The target is the molybdopterin synthase sulfur carrier subunit from a Clostridiales bacterium.

Target sequence: MVKTGETKVLKVSGPEGGKRLRFLTVTLSLYAGLDRHLSSPARGPLTVEVQQGLRVADVLEDLRVPREEVKVVIVNHRLTGLDHVLADGDRVAVFPTVAGG

Starting binder: SKKEELKEEEKLEKVLKEYLKQMMKKLKKKKTKRAKKLVKKMKKIMKLTGEEFFDAFFEFMPKLQ

Predicted structure:
Amino acid sequence: MVKTGETKVLKVSGPEGGKRLRFLTVTLSLYAGLDRHLSSPARGPLTVEVQQGLRVADVLEDLRVPREEVKVVIVNHRLTGLDHVLADGDRVAVFPTVAGG
Amino acid sequence: SKKEELKEEEKLEKVLKEYLKQMMKKLKKKKTKRAKKLVKKMKKIMKLTGEEFFDAFFEFMPKLQ
Repeated sequence: MVKTGETKVLKVSGPEGGKRLRFLTVTLSLYAGLDRHLSSPARGPLTVEVQQGLRVADVLEDLRVPREEVKVVIVNHRLTGLDHVLADGDRVAVFPTVAGG
Repeated sequence: SKKEELKEEEKLEKVLKEYLKQMMKKLKKKKTKRAKKLVKKMKKIMKLTGEEFFDAFFEFMPKLQ
């Protein structure tokens, strides 16, 4: 269930931007300052509507989070990666590199 | 299966503890009062295992600024 006040509903479509596309809902948490890339920073989980077939990397690209800043990707409490194909209800947590470069 | 989930949990704990070690290393260089407080808290979290570690870790991470 999406929590009021902490949730921003974002919609991410693939390159085709289709009219009859299926969308999934995922929860995205950006940790340790990664949320600074968002146009409207939020400290809580984001609710993201994602075109079916997209990957974590695609969502982060749409949100303008640079791939090179990502160190750890966790989906549903399991270590995974940027190439994970999102499924409905996925809970995604993303952590940046520590070097800060 | 329960065995596979335990392996995944251990793998994740390892990765997150390594991440925390890297953060402590960076923070120790700052030598500020705030950095010392954070490092002290991270050291306590590092001693936890299993669910206690995950609970403490995810409660702590939003407090990093």

Every structure and binding outcome here is a computed prediction, with no experiment behind it.

## Mutant 1: L12Y and Q65T

Q: What do L12Y and Q65T do to the binder's affinity for the target?

A: They lower predicted affinity sharply, so the starting design remains our reference, the best design so far. L12, in the binder's first helix, rests against the target's I74, H77 and L79, while Q65, at the tail, has no lasting contact. The mutant cannot be placed reliably on the target. Tyrosine may be too bulky for position 12, though the replacements are not tested separately.

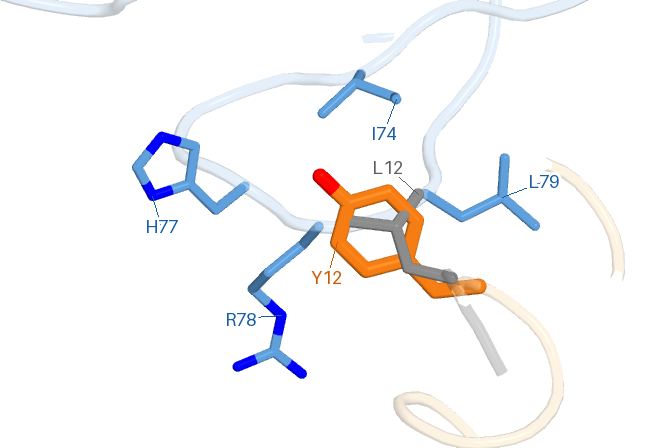
L12Y near the target's I74, H77, R78 and L79, with the old side chain gray, the new one orange and target residues blue. These views use one predicted model apiece and draw its polar contacts as dashes; the description keeps to bonds found in a majority of the models.

## Mutant 2: L12M

Q: True or false: L12M would cost the binder some of its binding.

A: True, predicted binding is lost. Methionine keeps leucine's partners on the target and also reaches R78, but the extra contact doesn't pay. A compact, branched leucine probably fits here better than a longer, more flexible chain.

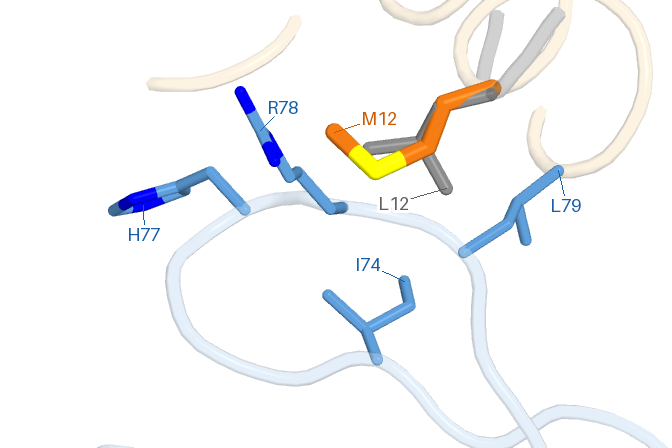
L12M beside the target's I74, H77, R78 and L79.

## Mutant 3: E8I

Q: Does binding rise after E8I?

A: No, it is predicted to fall steeply. E8, in the first helix, has no stable partner on the target, yet isoleucine there leaves the binding mode uncertain. The contacts don't explain this drop.

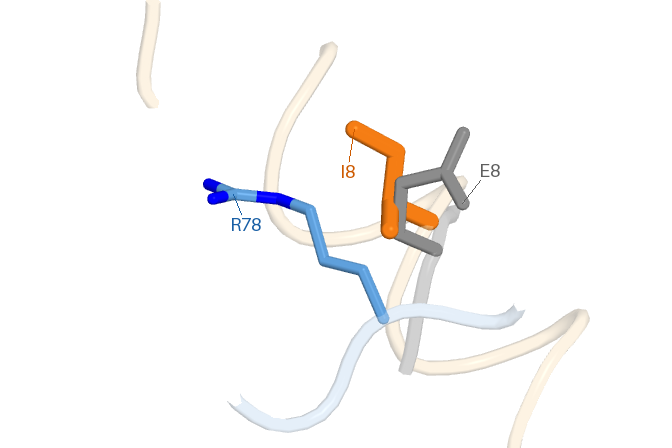
E8I and the target's R78.

## Mutant 4: Y19V, Q22I and K26L

Q: How do Y19V, Q22I and K26L change binding?

A: They badly erode predicted binding. All sit along the first helix. Y19 lies against the target's K71, F95, P96 and V98 and hydrogen-bonds to the P96 backbone, while Q22 and K26 touch V98. No dependable complex emerges for the mutant. Valine has neither tyrosine's reach nor its hydroxyl, making Y19V a likely but unproven cause.

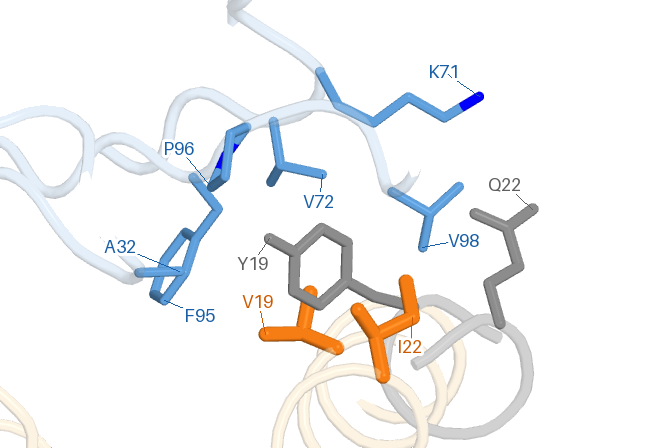
Y19V and Q22I with target residues including K71, F95, P96 and V98.

## Mutant 5: V15S, Y19F and P62E

Q: What happens to affinity with V15S, Y19F and P62E?

A: Predicted affinity drops far below the reference. V15, in the first helix, meets the target's V72 and L79, and P62, in the third, leans on the target's Y31. The mutant finds no convincing fit. Both nonpolar contacts receive polar side chains, and position 19 loses its hydroxyl, so any of these could be responsible.

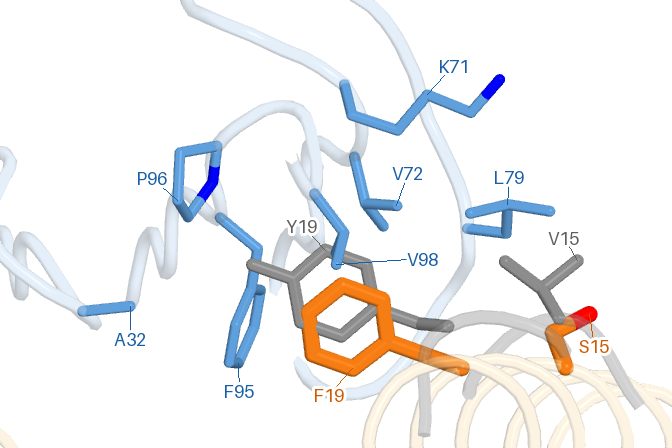
Y19F and V15S near the target's V72, L79, F95 and P96.

## Mutant 6: K11R and V15A

Q: True or false: K11R with V15A would cost some binding.

A: True, the model has binding weakening. K11, in the first helix, only grazes the target's L79, and arginine holds no contact at all. Alanine at 15 still reaches L79 but loses the target's V72. Thinner hydrophobic packing is a plausible cause, although K11R may contribute.

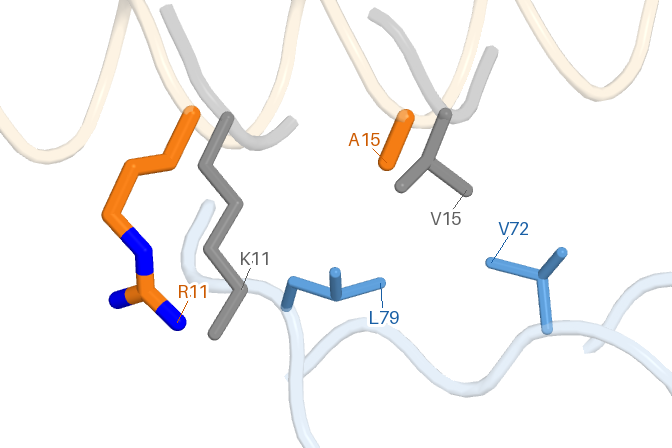
V15A and K11R beside the target's V72 and L79.

## Mutant 7: K11I

Q: Does K11I make binding rise?

A: No, predicted binding falls. Like lysine, isoleucine merely brushes the target's L79, so the greasier side chain buys no real packing. Elsewhere, the binder's F58 loses touch with the target's Y31, which may account for some of the decline.

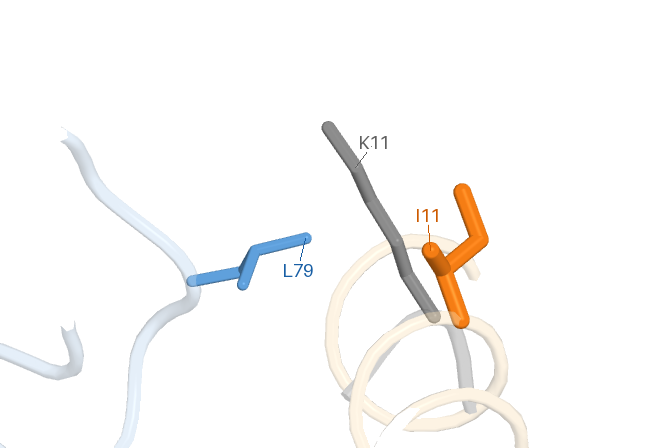
K11I next to the target's L79.

## Mutant 8: V15L, Q22V and F57K

Q: Briefly, how do V15L, Q22V and F57K change binding?

A: They are expected to erode it severely. In the reference, V15 contacts the target's V72 and L79, Q22 its V98, and F57, from the third helix, its F95. The mutant's position is unresolved. Putting a charge in place of a ring against F95 looks costly, but crowding by the larger leucine could matter too.

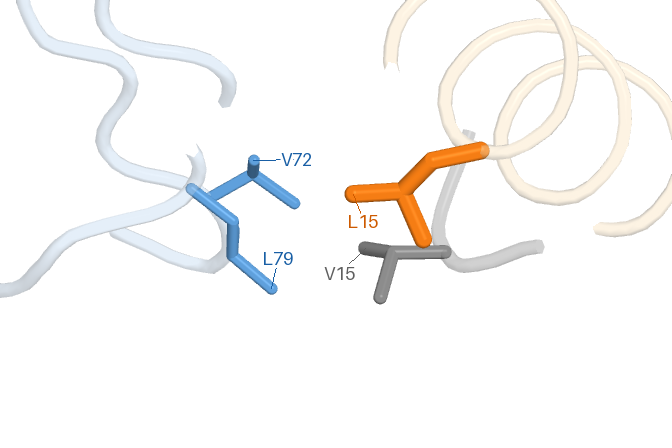
V15L with the target's V72 and L79.

## Mutant 9: E5D, K11R and Q65N

Q: What do E5D, K11R and Q65N do to affinity?

A: They leave predicted affinity about the same, and none is kept. Near the start of the first helix, D5 forms a salt bridge with the target's R78, which E5 hardly reached. N65 lies against the target's Y31 and hydrogen-bonds to the backbone of its L30, A32 and G33. R11 gives up lysine's faint contact with the target's L79. New polar bonds at the binder's ends bring no net gain, perhaps because water satisfies these groups equally well.

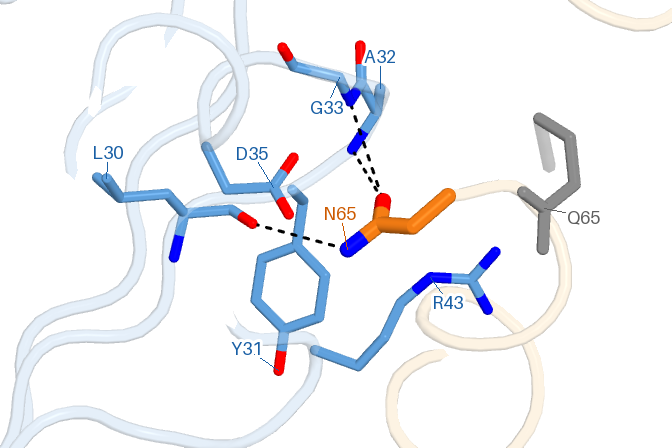
Q65N near the target's L30, Y31, A32 and G33.

## Mutant 10: L16I, Q22R and K26Y

Q: True or false: L16I, Q22R and K26Y would cost the binder some binding.

A: True, much of the predicted binding goes. L16, in the first helix, sits against the target's I74, while Q22 and K26 flank its V98. The mutant has no trustworthy docked structure. Isoleucine branches closer to the backbone and could disturb the fit at 16, or the larger residues could crowd V98.

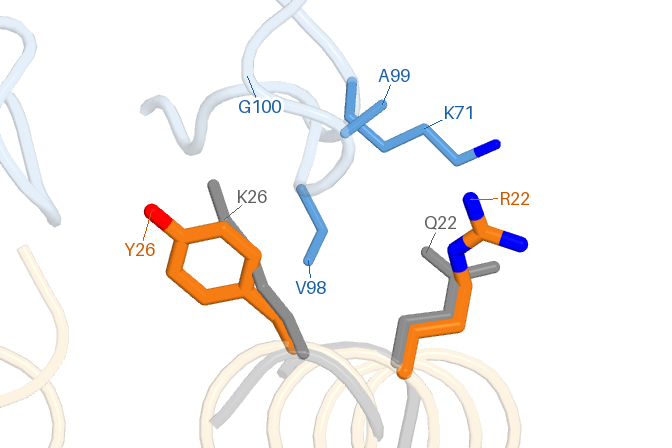
K26Y and Q22R, overlaid on the reference pose, near the target's K71, V98 and A99.

## Mutant 11: K11H, Y19K and F58N

Q: Does binding rise with K11H, Y19K and F58N?

A: No, it plunges in the prediction. K11 is marginal to the interface, but Y19 and the third helix's F58 both press on the target's F95, with F58 also meeting its Y31. The mutant settles into no clear binding mode, plausibly because polar side chains replace the rings covering this hydrophobic surface.

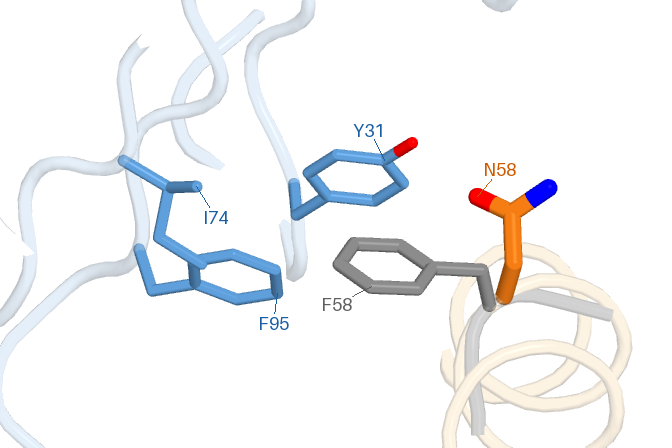
F58N, overlaid on the reference pose, with the target's Y31, I74 and F95.

## Mutant 12: K26I and F58M

Q: In short, how do K26I and F58M change binding?

A: They leave predicted binding roughly as it is, and the reference stays. I26 touches the target's V98 as lysine did, and M58 keeps phenylalanine's contacts with the target's Y31 and F95. A sizeable nonpolar chain can apparently stand in for the ring at 58, at least in this pairing.

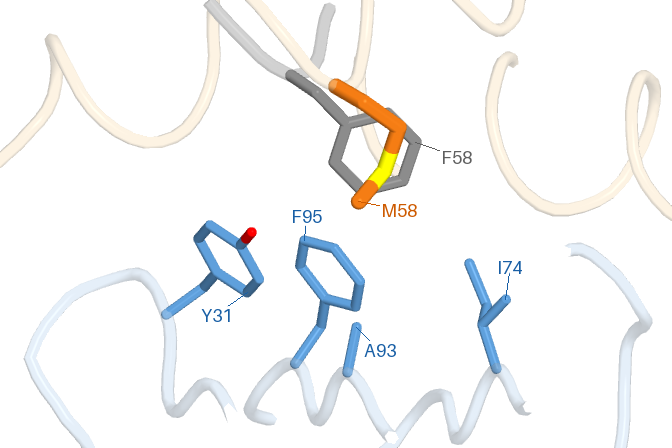
F58M among the target's Y31, I74, A93 and F95.

## Mutant 13: L27Y

Q: What does L27Y do to affinity?

A: It raises predicted affinity, and this mutant becomes the reference. Neither leucine nor tyrosine at this first-helix position makes lasting contact with the target, so contacts don't explain the gain. Tyrosine might act indirectly, by adjusting how the binder's helices sit.

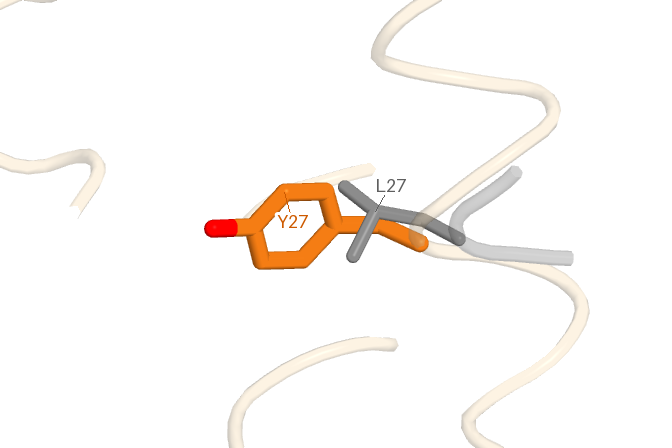
L27Y, with no target residue close enough to draw.

## Mutant 14: E8I, Q22E and P62A

Q: True or false: adding E8I, Q22E and P62A would cost some binding.

A: False; the binder gains predicted binding, and all three join the reference. With Y27 in place, E8 lies against the target's R78 and forms a salt bridge with it. Isoleucine keeps only the packing. E22 retains glutamine's contact with the target's V98, A62 sits more loosely than proline on its Y31, and the binder's F54 leaves its H77.

These contacts don't account for the gain, and no single replacement can take credit. E8I alone was very damaging in the starting design, so its effect seems to depend on the surrounding sequence.

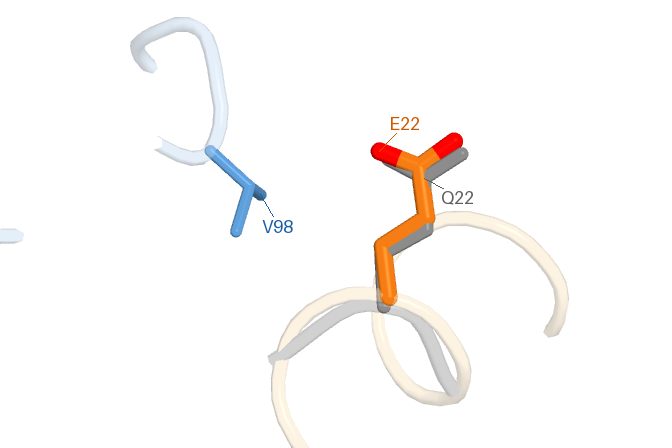
Q22E beside the target's V98.

## Mutant 15: M23N and F58Y

Q: Does binding rise after M23N and F58Y?

A: Yes, it is predicted to rise, and both carry forward. N23, in the first helix, touches the target's V98 as methionine did. F58 in the reference contacts the target's I74 and F95, whereas Y58 meets Y31 and F95. The binder's A62 also settles onto Y31. Better coverage of that target ring may help, though the share due to M23N is unknown.

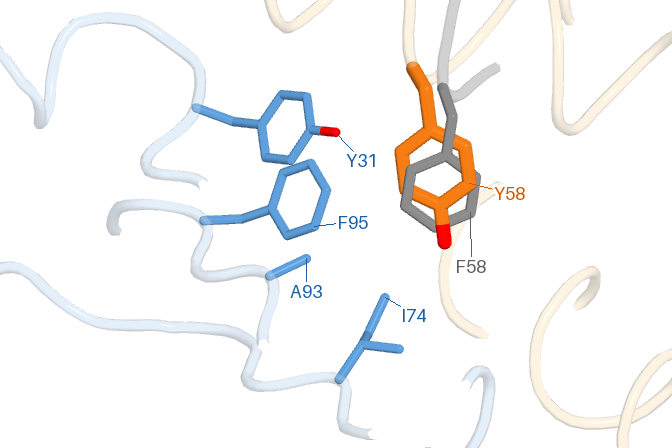
F58Y with the target's Y31, I74, A93 and F95.

## Mutant 16: F57M, Y58W and L64A

Q: How do F57M, Y58W and L64A change binding?

A: They erode modelled binding heavily. F57 and Y58 cover the target's F95, and Y58 also its Y31. L64, in the tail loop, rests on the target's A32 and forms a backbone hydrogen bond with its G33. The mutant cannot be positioned with confidence. Tryptophan may be too large, and the other replacements may strip away useful packing.

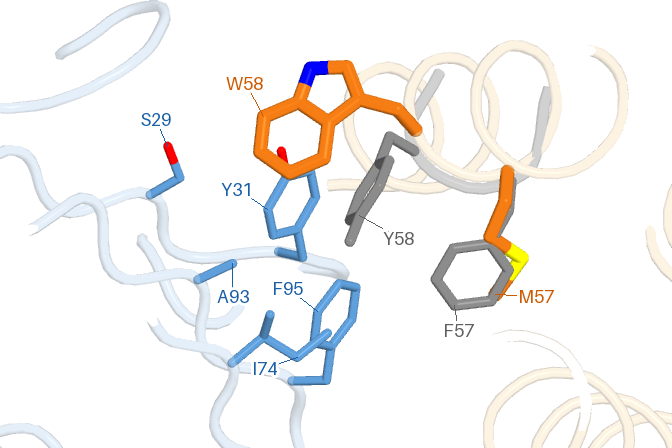
Y58W and F57M, overlaid on the reference pose, near the target's Y31, I74 and F95.

## Mutant 17: K11Y and E22F

Q: What do K11Y and E22F do to affinity?

A: They lower predicted affinity greatly, and neither is kept. K11 skims the target's L79 and E22 contacts its V98, but with rings at both positions no reliable complex appears. These peripheral sites may be poorly suited to bulky aromatics.

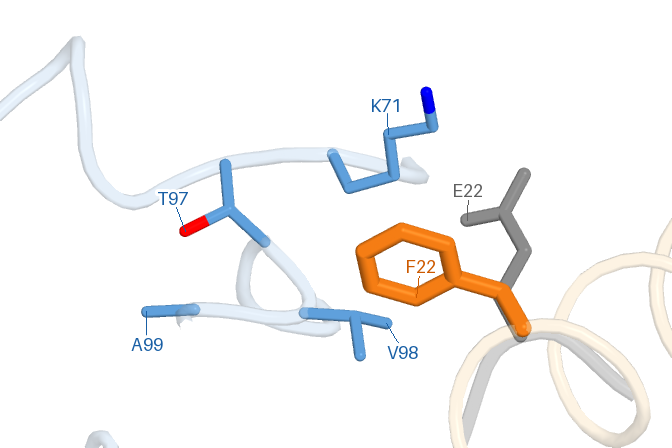
E22F, overlaid on the reference pose, near the target's K71, T97, V98 and A99.

## What this target wants

The best design is mutant 15, which carries E8I, Q22E, M23N, L27Y, F58Y and P62A. Its modelled interface is confident, and its predicted binding far exceeds that of the start.

Final binder: SKKEELKIEEKLEKVLKEYLKENMKKYKKKKTKRAKKLVKKMKKIMKLTGEEFFDAFYEFMAKLQ

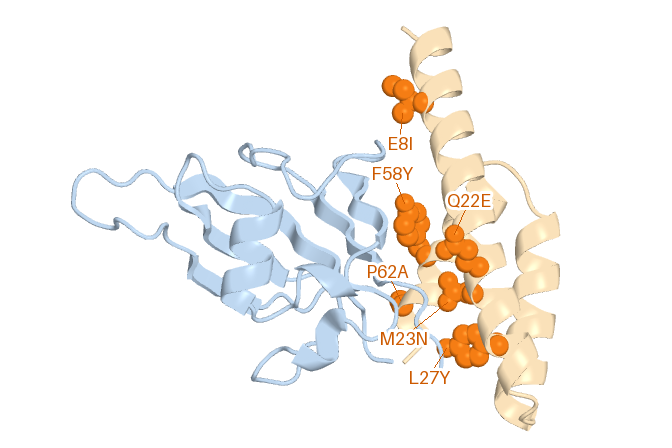
The final complex, with the target pale blue, the binder pale orange and side chains that differ from the start as orange spheres.

The predictions favor well-fitted hydrophobic packing from the binder's first and third helices. Along the first, they favor L12, V15 and L16 against the target's I74, H77 and L79, and Y19, whose ring reaches the target's F95 while it hydrogen-bonds to the P96 backbone. Along the third, they favor large, mostly nonpolar side chains on the target's Y31 and F95: F57, M61 and tyrosine at 58, where phenylalanine or methionine also serves. The binder's L64 extends this surface to the target's A32 and G33. Much of this evidence comes from combined replacements, so individual preferences are tentative.

At the edge, the predictions accept polar E22, N23 and K26 around the target's V98, and they favor Y27 away from the interface. Isoleucine at 8, against the target's R78, suits only some backgrounds.

They disfavor longer or bulkier residues at binder position 12, hydrophobic replacements at 11, and combinations that remove Y19, resize V15 or put polar side chains in place of the rings at 57 and 58. Extra contacts alone are no guarantee of better predicted binding.